Engineer: How does a nanobody grip a site where hydrophobic side chains, charged groups and exposed loop backbone lie side by side? The target is a glutaredoxin domain-containing protein from Bacillota.

Target sequence: MVTFYGSHICGGCREAKELFAQKGFSDFQFVEITESTDNLRAFLQLRDHREELRQAREAGMIGIPCFVREDGSITLEAADVLKEAGLGC

Starting nanobody: EVQLVESGGGLVQPGGSLTLSCAASGSISIFDFMAWYRQAPGKKRELVAGIFSDGSTLYMDSVKGRFTISRDNAKNSVYLQMNSLRAEDTAVYYCAAFLISRSSNRLYWGQGTLVTVSS

Structure prediction before any mutation:
Amino acid sequence: MVTFYGSHICGGCREAKELFAQKGFSDFQFVEITESTDNLRAFLQLRDHREELRQAREAGMIGIPCFVREDGSITLEAADVLKEAGLGC
Amino acid sequence: EVQLVESGGGLVQPGGSLTLSCAASGSISIFDFMAWYRQAPGKKRELVAGIFSDGSTLYMDSVKGRFTISRDNAKNSVYLQMNSLRAEDTAVYYCAAFLISRSSNRLYWGQGTLVTVSS
């Protein structure tokens, strides 16, 4: 199960959810970072420190959508998640 | 364009107090979350305190009870009241604003204000 950090307001997050639904991918848990201090704290530990978020930090981006795999590795690309699930064709 | 300007930094004795201010160039009501970060020499920039648009607050454990974040939408400003200051609080303090919308996913920074806690 992939942890999907994002916000229901964010356009990129909405697009990722729509793409997952279109491809039949549901093995994720959405974590809304704008509605919970605990959720935001958890996301910022990743965003502020992880190498995978470096480009987002340098570009002045928040870094959502952000996908954390079960092994703790991170991608910011919904397409990577779909490809790994065998749904990227 | 969003601009954030910090002020209020300076040299203070241990146990002392300072109030940091962050003035925004426009309405702060557009931001989902505003925060203070700090960066000590040789360390990564880290979250100190934050405030949501609904007034809910978040603090790192080491400052909880000593620091208070607040916002004043009418003045387009966010404040950090720092009490019982310690040498470990010495850092450049940065104001940050999170803008999330359908078309934007950005974090804006101020230039920073230096706080030095030294006897």

Analyst: Each kind of surface needs a partner that makes up for the water it loses. All structures and binding effects here come from computational predictions, not measurements. Numbering runs sequentially along each chain, with no antibody scheme.

Engineer: The first round is L58->D in CDR2, where leucine rests against the target's T37 and R41. What happens?

Analyst: It underperforms in silico, so the starting design remains the current lead. Aspartate hydrogen-bonds to T37 and forms a salt bridge with R41, but contacts shift elsewhere, and binder Y37 loses target D48. The new polar bonds may not repay those losses.

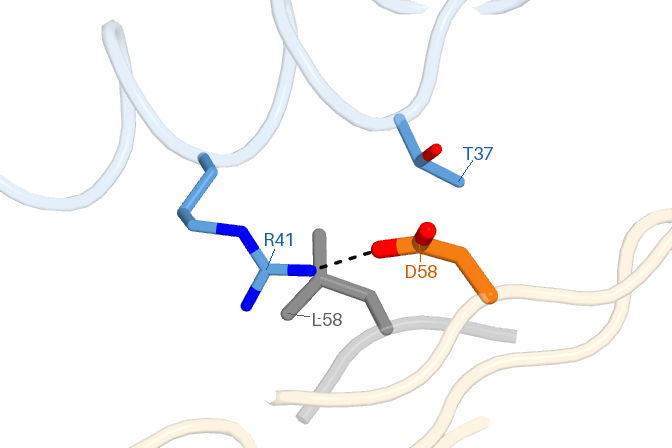
L58->D beside target T37 and R41, with the old side chain gray, the new one orange and target residues blue. Only one of the repeated predictions is pictured each time, with dashes for its possible hydrogen bonds; only those that persist from model to model count as bonds in the text.

Engineer: What about I100->Q in CDR3? The isoleucine sits among the target's S7, I9, C10 and I62.

Analyst: That is expected to hurt badly. No reliable bound arrangement emerges, so the new contacts are unknown. An amide probably suits this largely nonpolar pocket poorly.

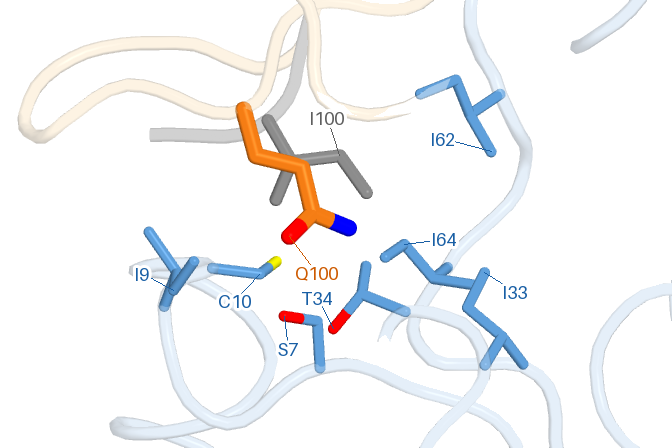
I100->Q laid onto the earlier pose, near target S7, I9, C10 and I62.

Engineer: In CDR2, F52 lies against the target's T34, S36, T37 and L40. How does F52->L fare?

Analyst: It outperforms by a wide margin in silico and becomes the current lead. Leucine touches S36, T37 and L40 and adds no partner, so contacts alone don't explain the gain. A smaller, flexible hydrophobe may settle more easily against the start of this helix.

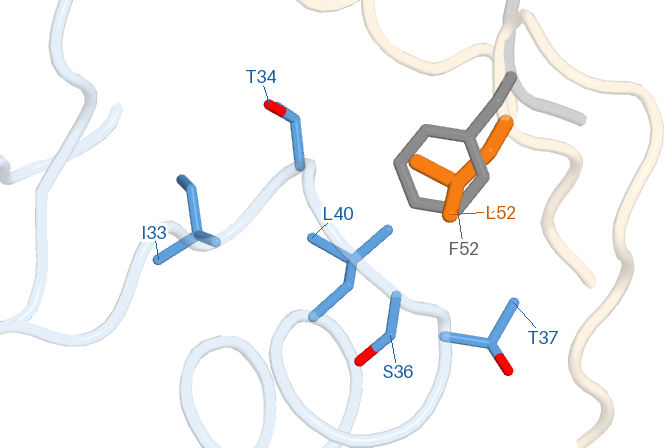
F52->L with target T34, S36, T37 and L40.

Engineer: And L107->I? This CDR3 residue makes a main-chain hydrogen bond with target G60.

Analyst: The swap is expected to help, and it joins L52 in the current lead. The G60 bond persists, and isoleucine also reaches target I62. Branching near the backbone may favor the extended shape that this pairing needs.

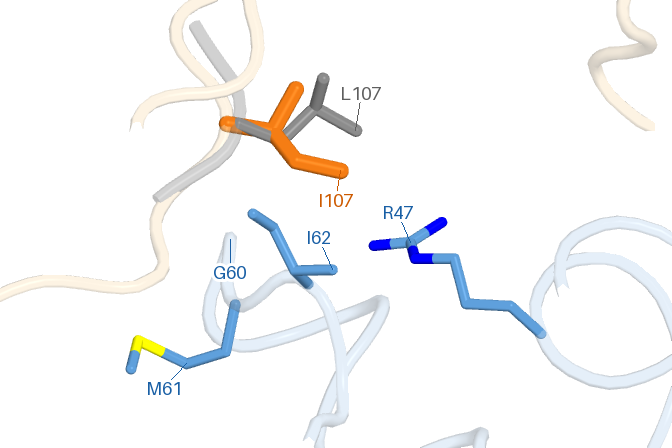
L107->I with target R47, G60, M61 and I62.

Engineer: In the current lead, F33 of CDR1 touches the target's L40 and L44. What does F33->S do?

Analyst: It underperforms severely in silico. Serine finds no lasting partner on the target, and binder R102 loses its backbone bond to target G11, although binder N105 gains a bond to target I62. The ring likely covers the two leucines in a way serine cannot.

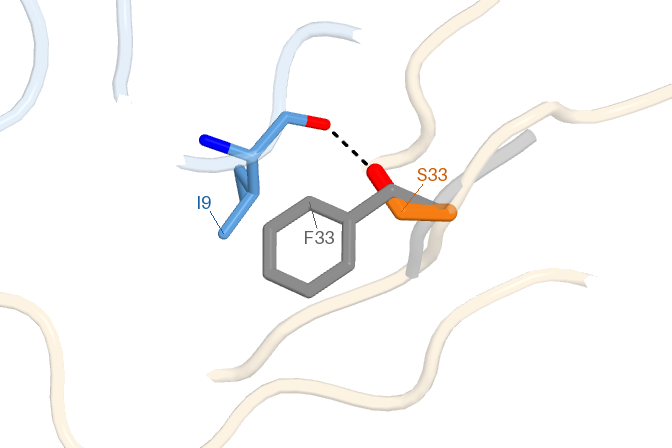
F33->S near target I9, with the old binder laid onto the new pose.

Engineer: L99 in CDR3 only grazes target I62. What comes of L99->V?

Analyst: The two are about level in silico, and leucine stays. Valine is just as marginal against I62, while binder I100 loses its contact with that residue. Position 99 seems to contribute little directly.

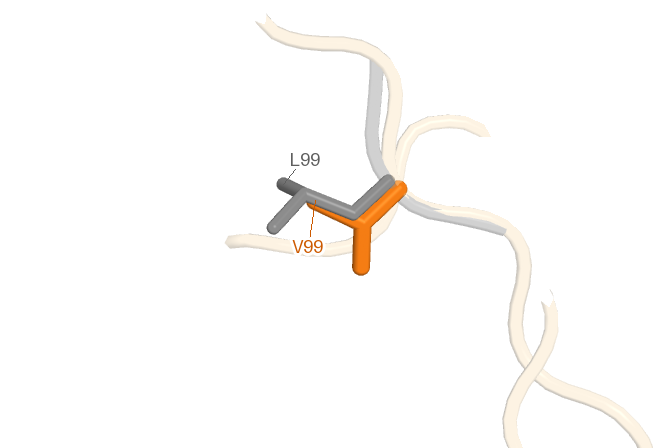
L99->V, with no target residue close enough to be drawn.

Engineer: Its neighbor F98 contacts the target's L44 and I62. How about F98->H?

Analyst: This one is expected to hurt a great deal. Histidine keeps I62 but loses L44. A smaller, more polar ring apparently cannot span the hydrophobic surface between the target's helix and loop.

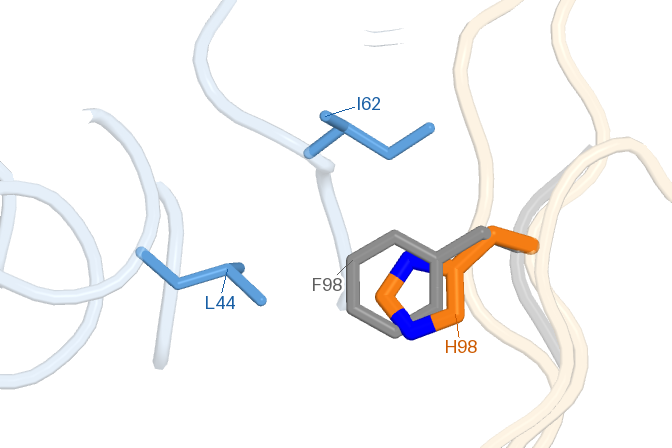
F98->H with target L44 and I62.

Engineer: R102 in CDR3 bonds backbone to backbone with target G11 and lies against target R14, another positive charge. What does R102->E give?

Analyst: No real change is expected, so the current lead keeps arginine. Glutamate preserves the G11 bond and forms a salt bridge with R14, and binder I100 picks up target I9. Water may screen these charges enough that their sign matters little.

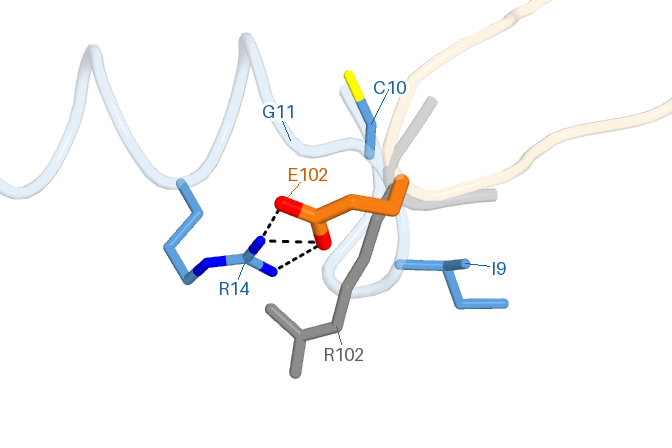
R102->E with target I9, C10, G11 and R14.

Engineer: This round applies L58->D to the current lead, where the leucine now touches target T37 and L40. How does it do in that setting?

Analyst: Again it underperforms in silico. Aspartate keeps T37 and pairs with target R41, but gives up L40. The nonpolar contact appears to be worth more than the salt bridge.

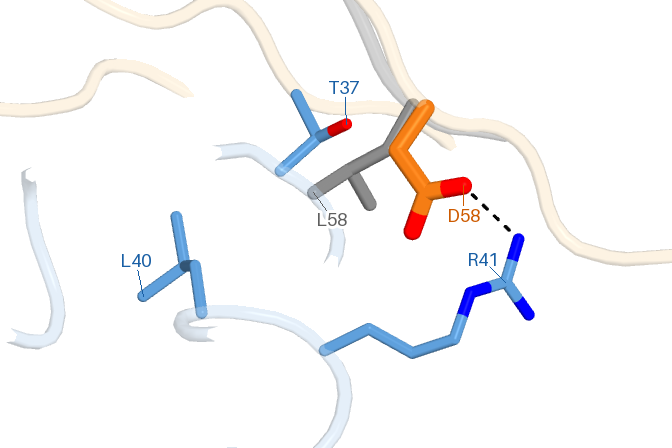
L58->D with target T37, L40 and R41.

Engineer: Binder I107 has its backbone bond to target G60 and leans on target I62. What about I107->H?

Analyst: It is expected to hurt, and isoleucine stays. Histidine retains the G60 bond and hydrogen-bonds to target R47, with further contacts appearing elsewhere, but it leaves I62. Those additions may not make up for losing an aliphatic side chain beside the loop.

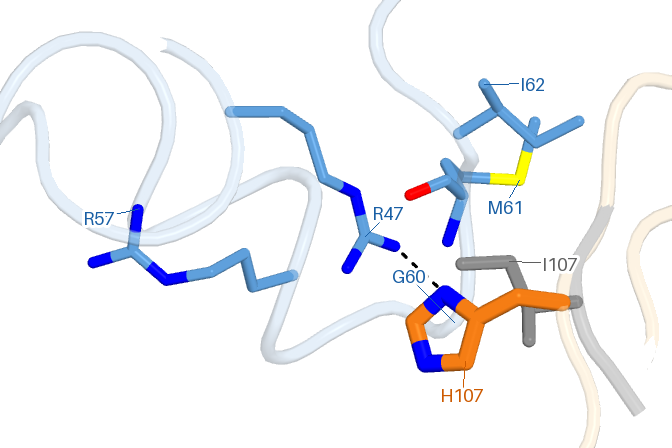
I107->H with target R47, G60, M61 and I62.

Engineer: Back in CDR2, L58 still meets target T37 and L40. What happens with L58->N?

Analyst: In silico, it underperforms the current lead heavily. Asparagine touches T37 and hydrogen-bonds to target R41, but L40 is lost. Since a neutral residue also suffers, aspartate's charge is unlikely to be the whole problem, and the missing hydrophobic surface is a plausible common cause.

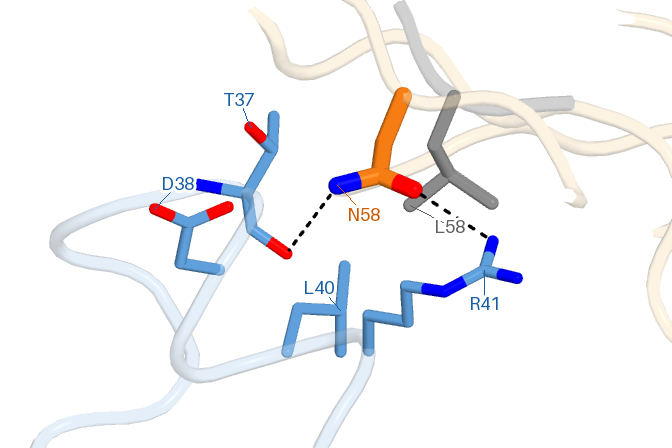
L58->N with target T37, D38, L40 and R41.

Engineer: N105 in CDR3 pairs its backbone with target I62 and nestles against both I62 and I64. How does N105->L fare?

Analyst: The swap is expected to hurt sharply. The variant cannot be placed on the target with confidence, which leaves no contacts to interpret. Despite the hydrophobic neighbors, leucine may be the wrong shape, or asparagine may support the conformation of CDR3.

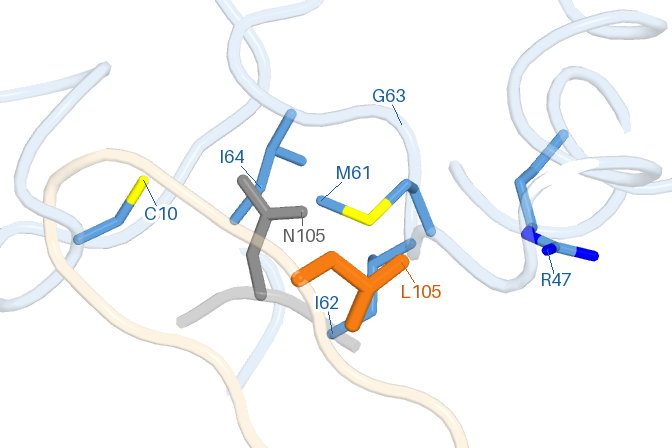
N105->L laid onto the earlier pose, near target C10, I62, G63 and I64.

Engineer: And N105->V, with a smaller side chain replacing the same asparagine against target I62 and I64?

Analyst: It also underperforms greatly in silico, again without a dependable binding geometry. Bulk alone is therefore an unlikely cause. Both swaps remove an amide that bonds to the backbone of target I64 in the starting design, so polarity or backbone preference may matter.

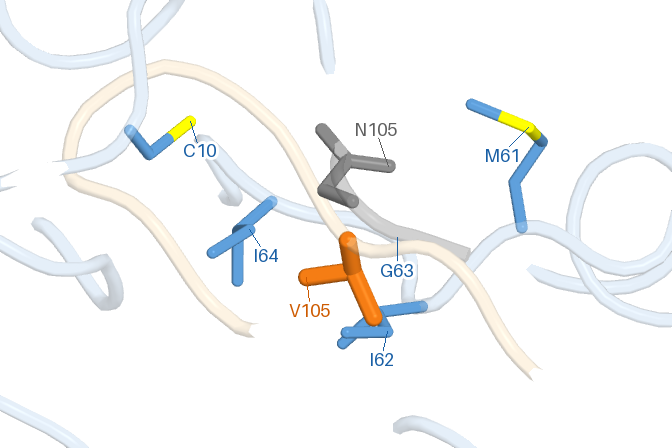
N105->V laid onto the earlier pose, near target C10, M61, I62 and I64.

Engineer: Binder L52 sits against target S36, T37 and L40. What does L52->Y do?

Analyst: It is expected to hurt substantially, and leucine is retained. The prediction settles on no trustworthy complex. Given that leucine also outperforms phenylalanine in silico, this spot may have too little room for an aromatic ring.

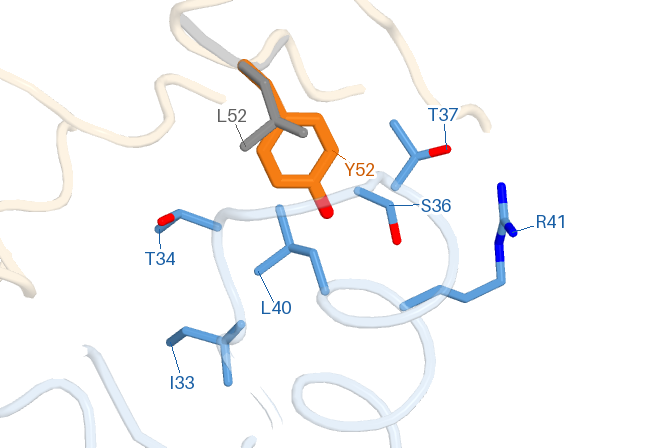
L52->Y laid onto the earlier pose, near target T34, S36, T37 and L40.

Engineer: What about L58->R, replacing the leucine that contacts target T37 and L40?

Analyst: Arginine underperforms by a large margin in silico. Its placement is uncertain, though repulsion from nearby target R41 could contribute. Negative, neutral polar and positive replacements all fall short, which suggests a need for hydrophobic contact.

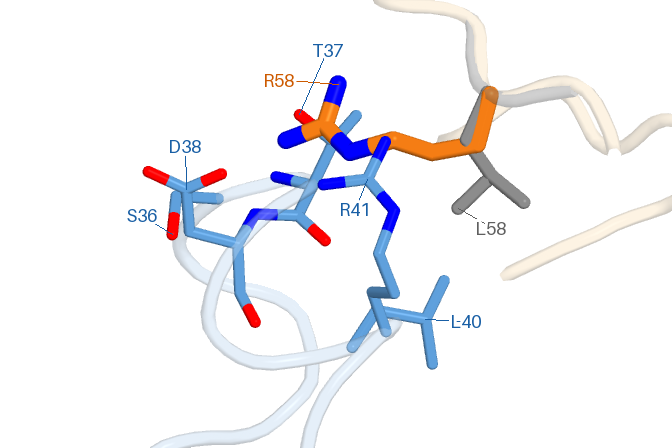
L58->R laid onto the earlier pose, near target T37, D38, L40 and R41.

Engineer: Binder I107 still holds target G60 through its backbone and touches target I62. How does I107->V do?

Analyst: It outperforms the current lead in silico and takes its place. Valine keeps both interactions, so the contacts don't account for the difference. It may preserve the benefit of isoleucine's branching with less bulk to accommodate.

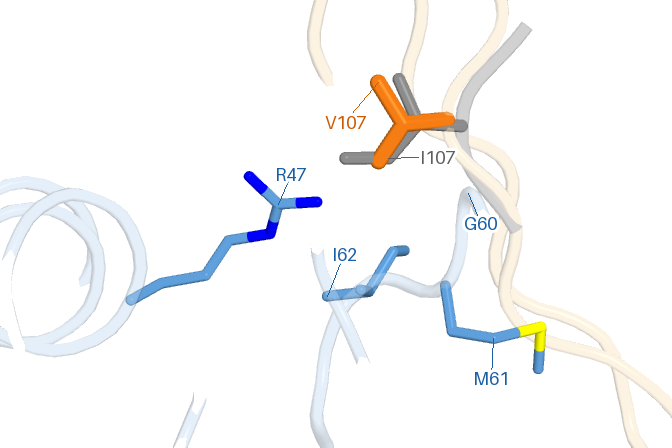
I107->V with target R47, G60, M61 and I62.

Engineer: Which design comes out best overall?

Analyst: The one carrying F52->L and L107->V, the latter reached through isoleucine. It far outperforms the starting design in silico, and its interface is predicted with confidence.

Final sequence: EVQLVESGGGLVQPGGSLTLSCAASGSISIFDFMAWYRQAPGKKRELVAGILSDGSTLYMDSVKGRFTISRDNAKNSVYLQMNSLRAEDTAVYYCAAFLISRSSNRVYWGQGTLVTVSS

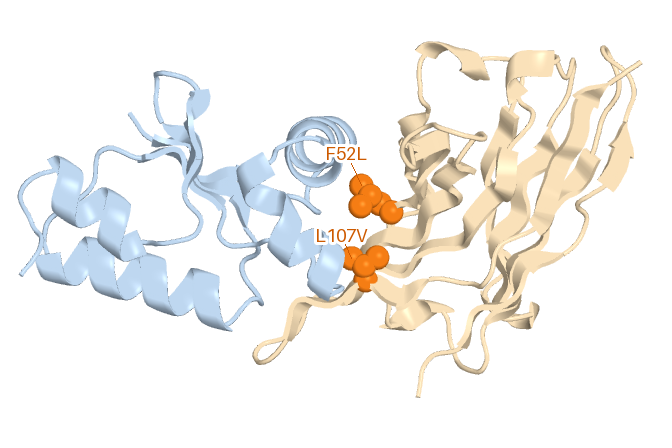
The whole final complex, with the target pale blue, the binder pale orange and the side chains that differ from the start as orange spheres.

Engineer: So what does this target want from a binder?

Analyst: The predictions favor well-fitted hydrophobic cover for the target's L40, L44 and I62. On the binder, that means phenylalanine at 33 and 98, leucine at 52 and 58, and isoleucine at 100, reaching toward target C10.

They also favor backbone pairing with the target's loop, binder 105 with target I62 and binder 107 with target G60. Asparagine is preferred at 105, and a compact, branched valine at 107. Binder 102 bonds to target G11 through its backbone and accepts either charge, while 99 accepts leucine or valine.

The changes to avoid, as modelled, are aromatic rings at 52, aliphatic replacements at 105, and polar residues at the hydrophobic positions, even when they offer a new hydrogen bond or salt bridge.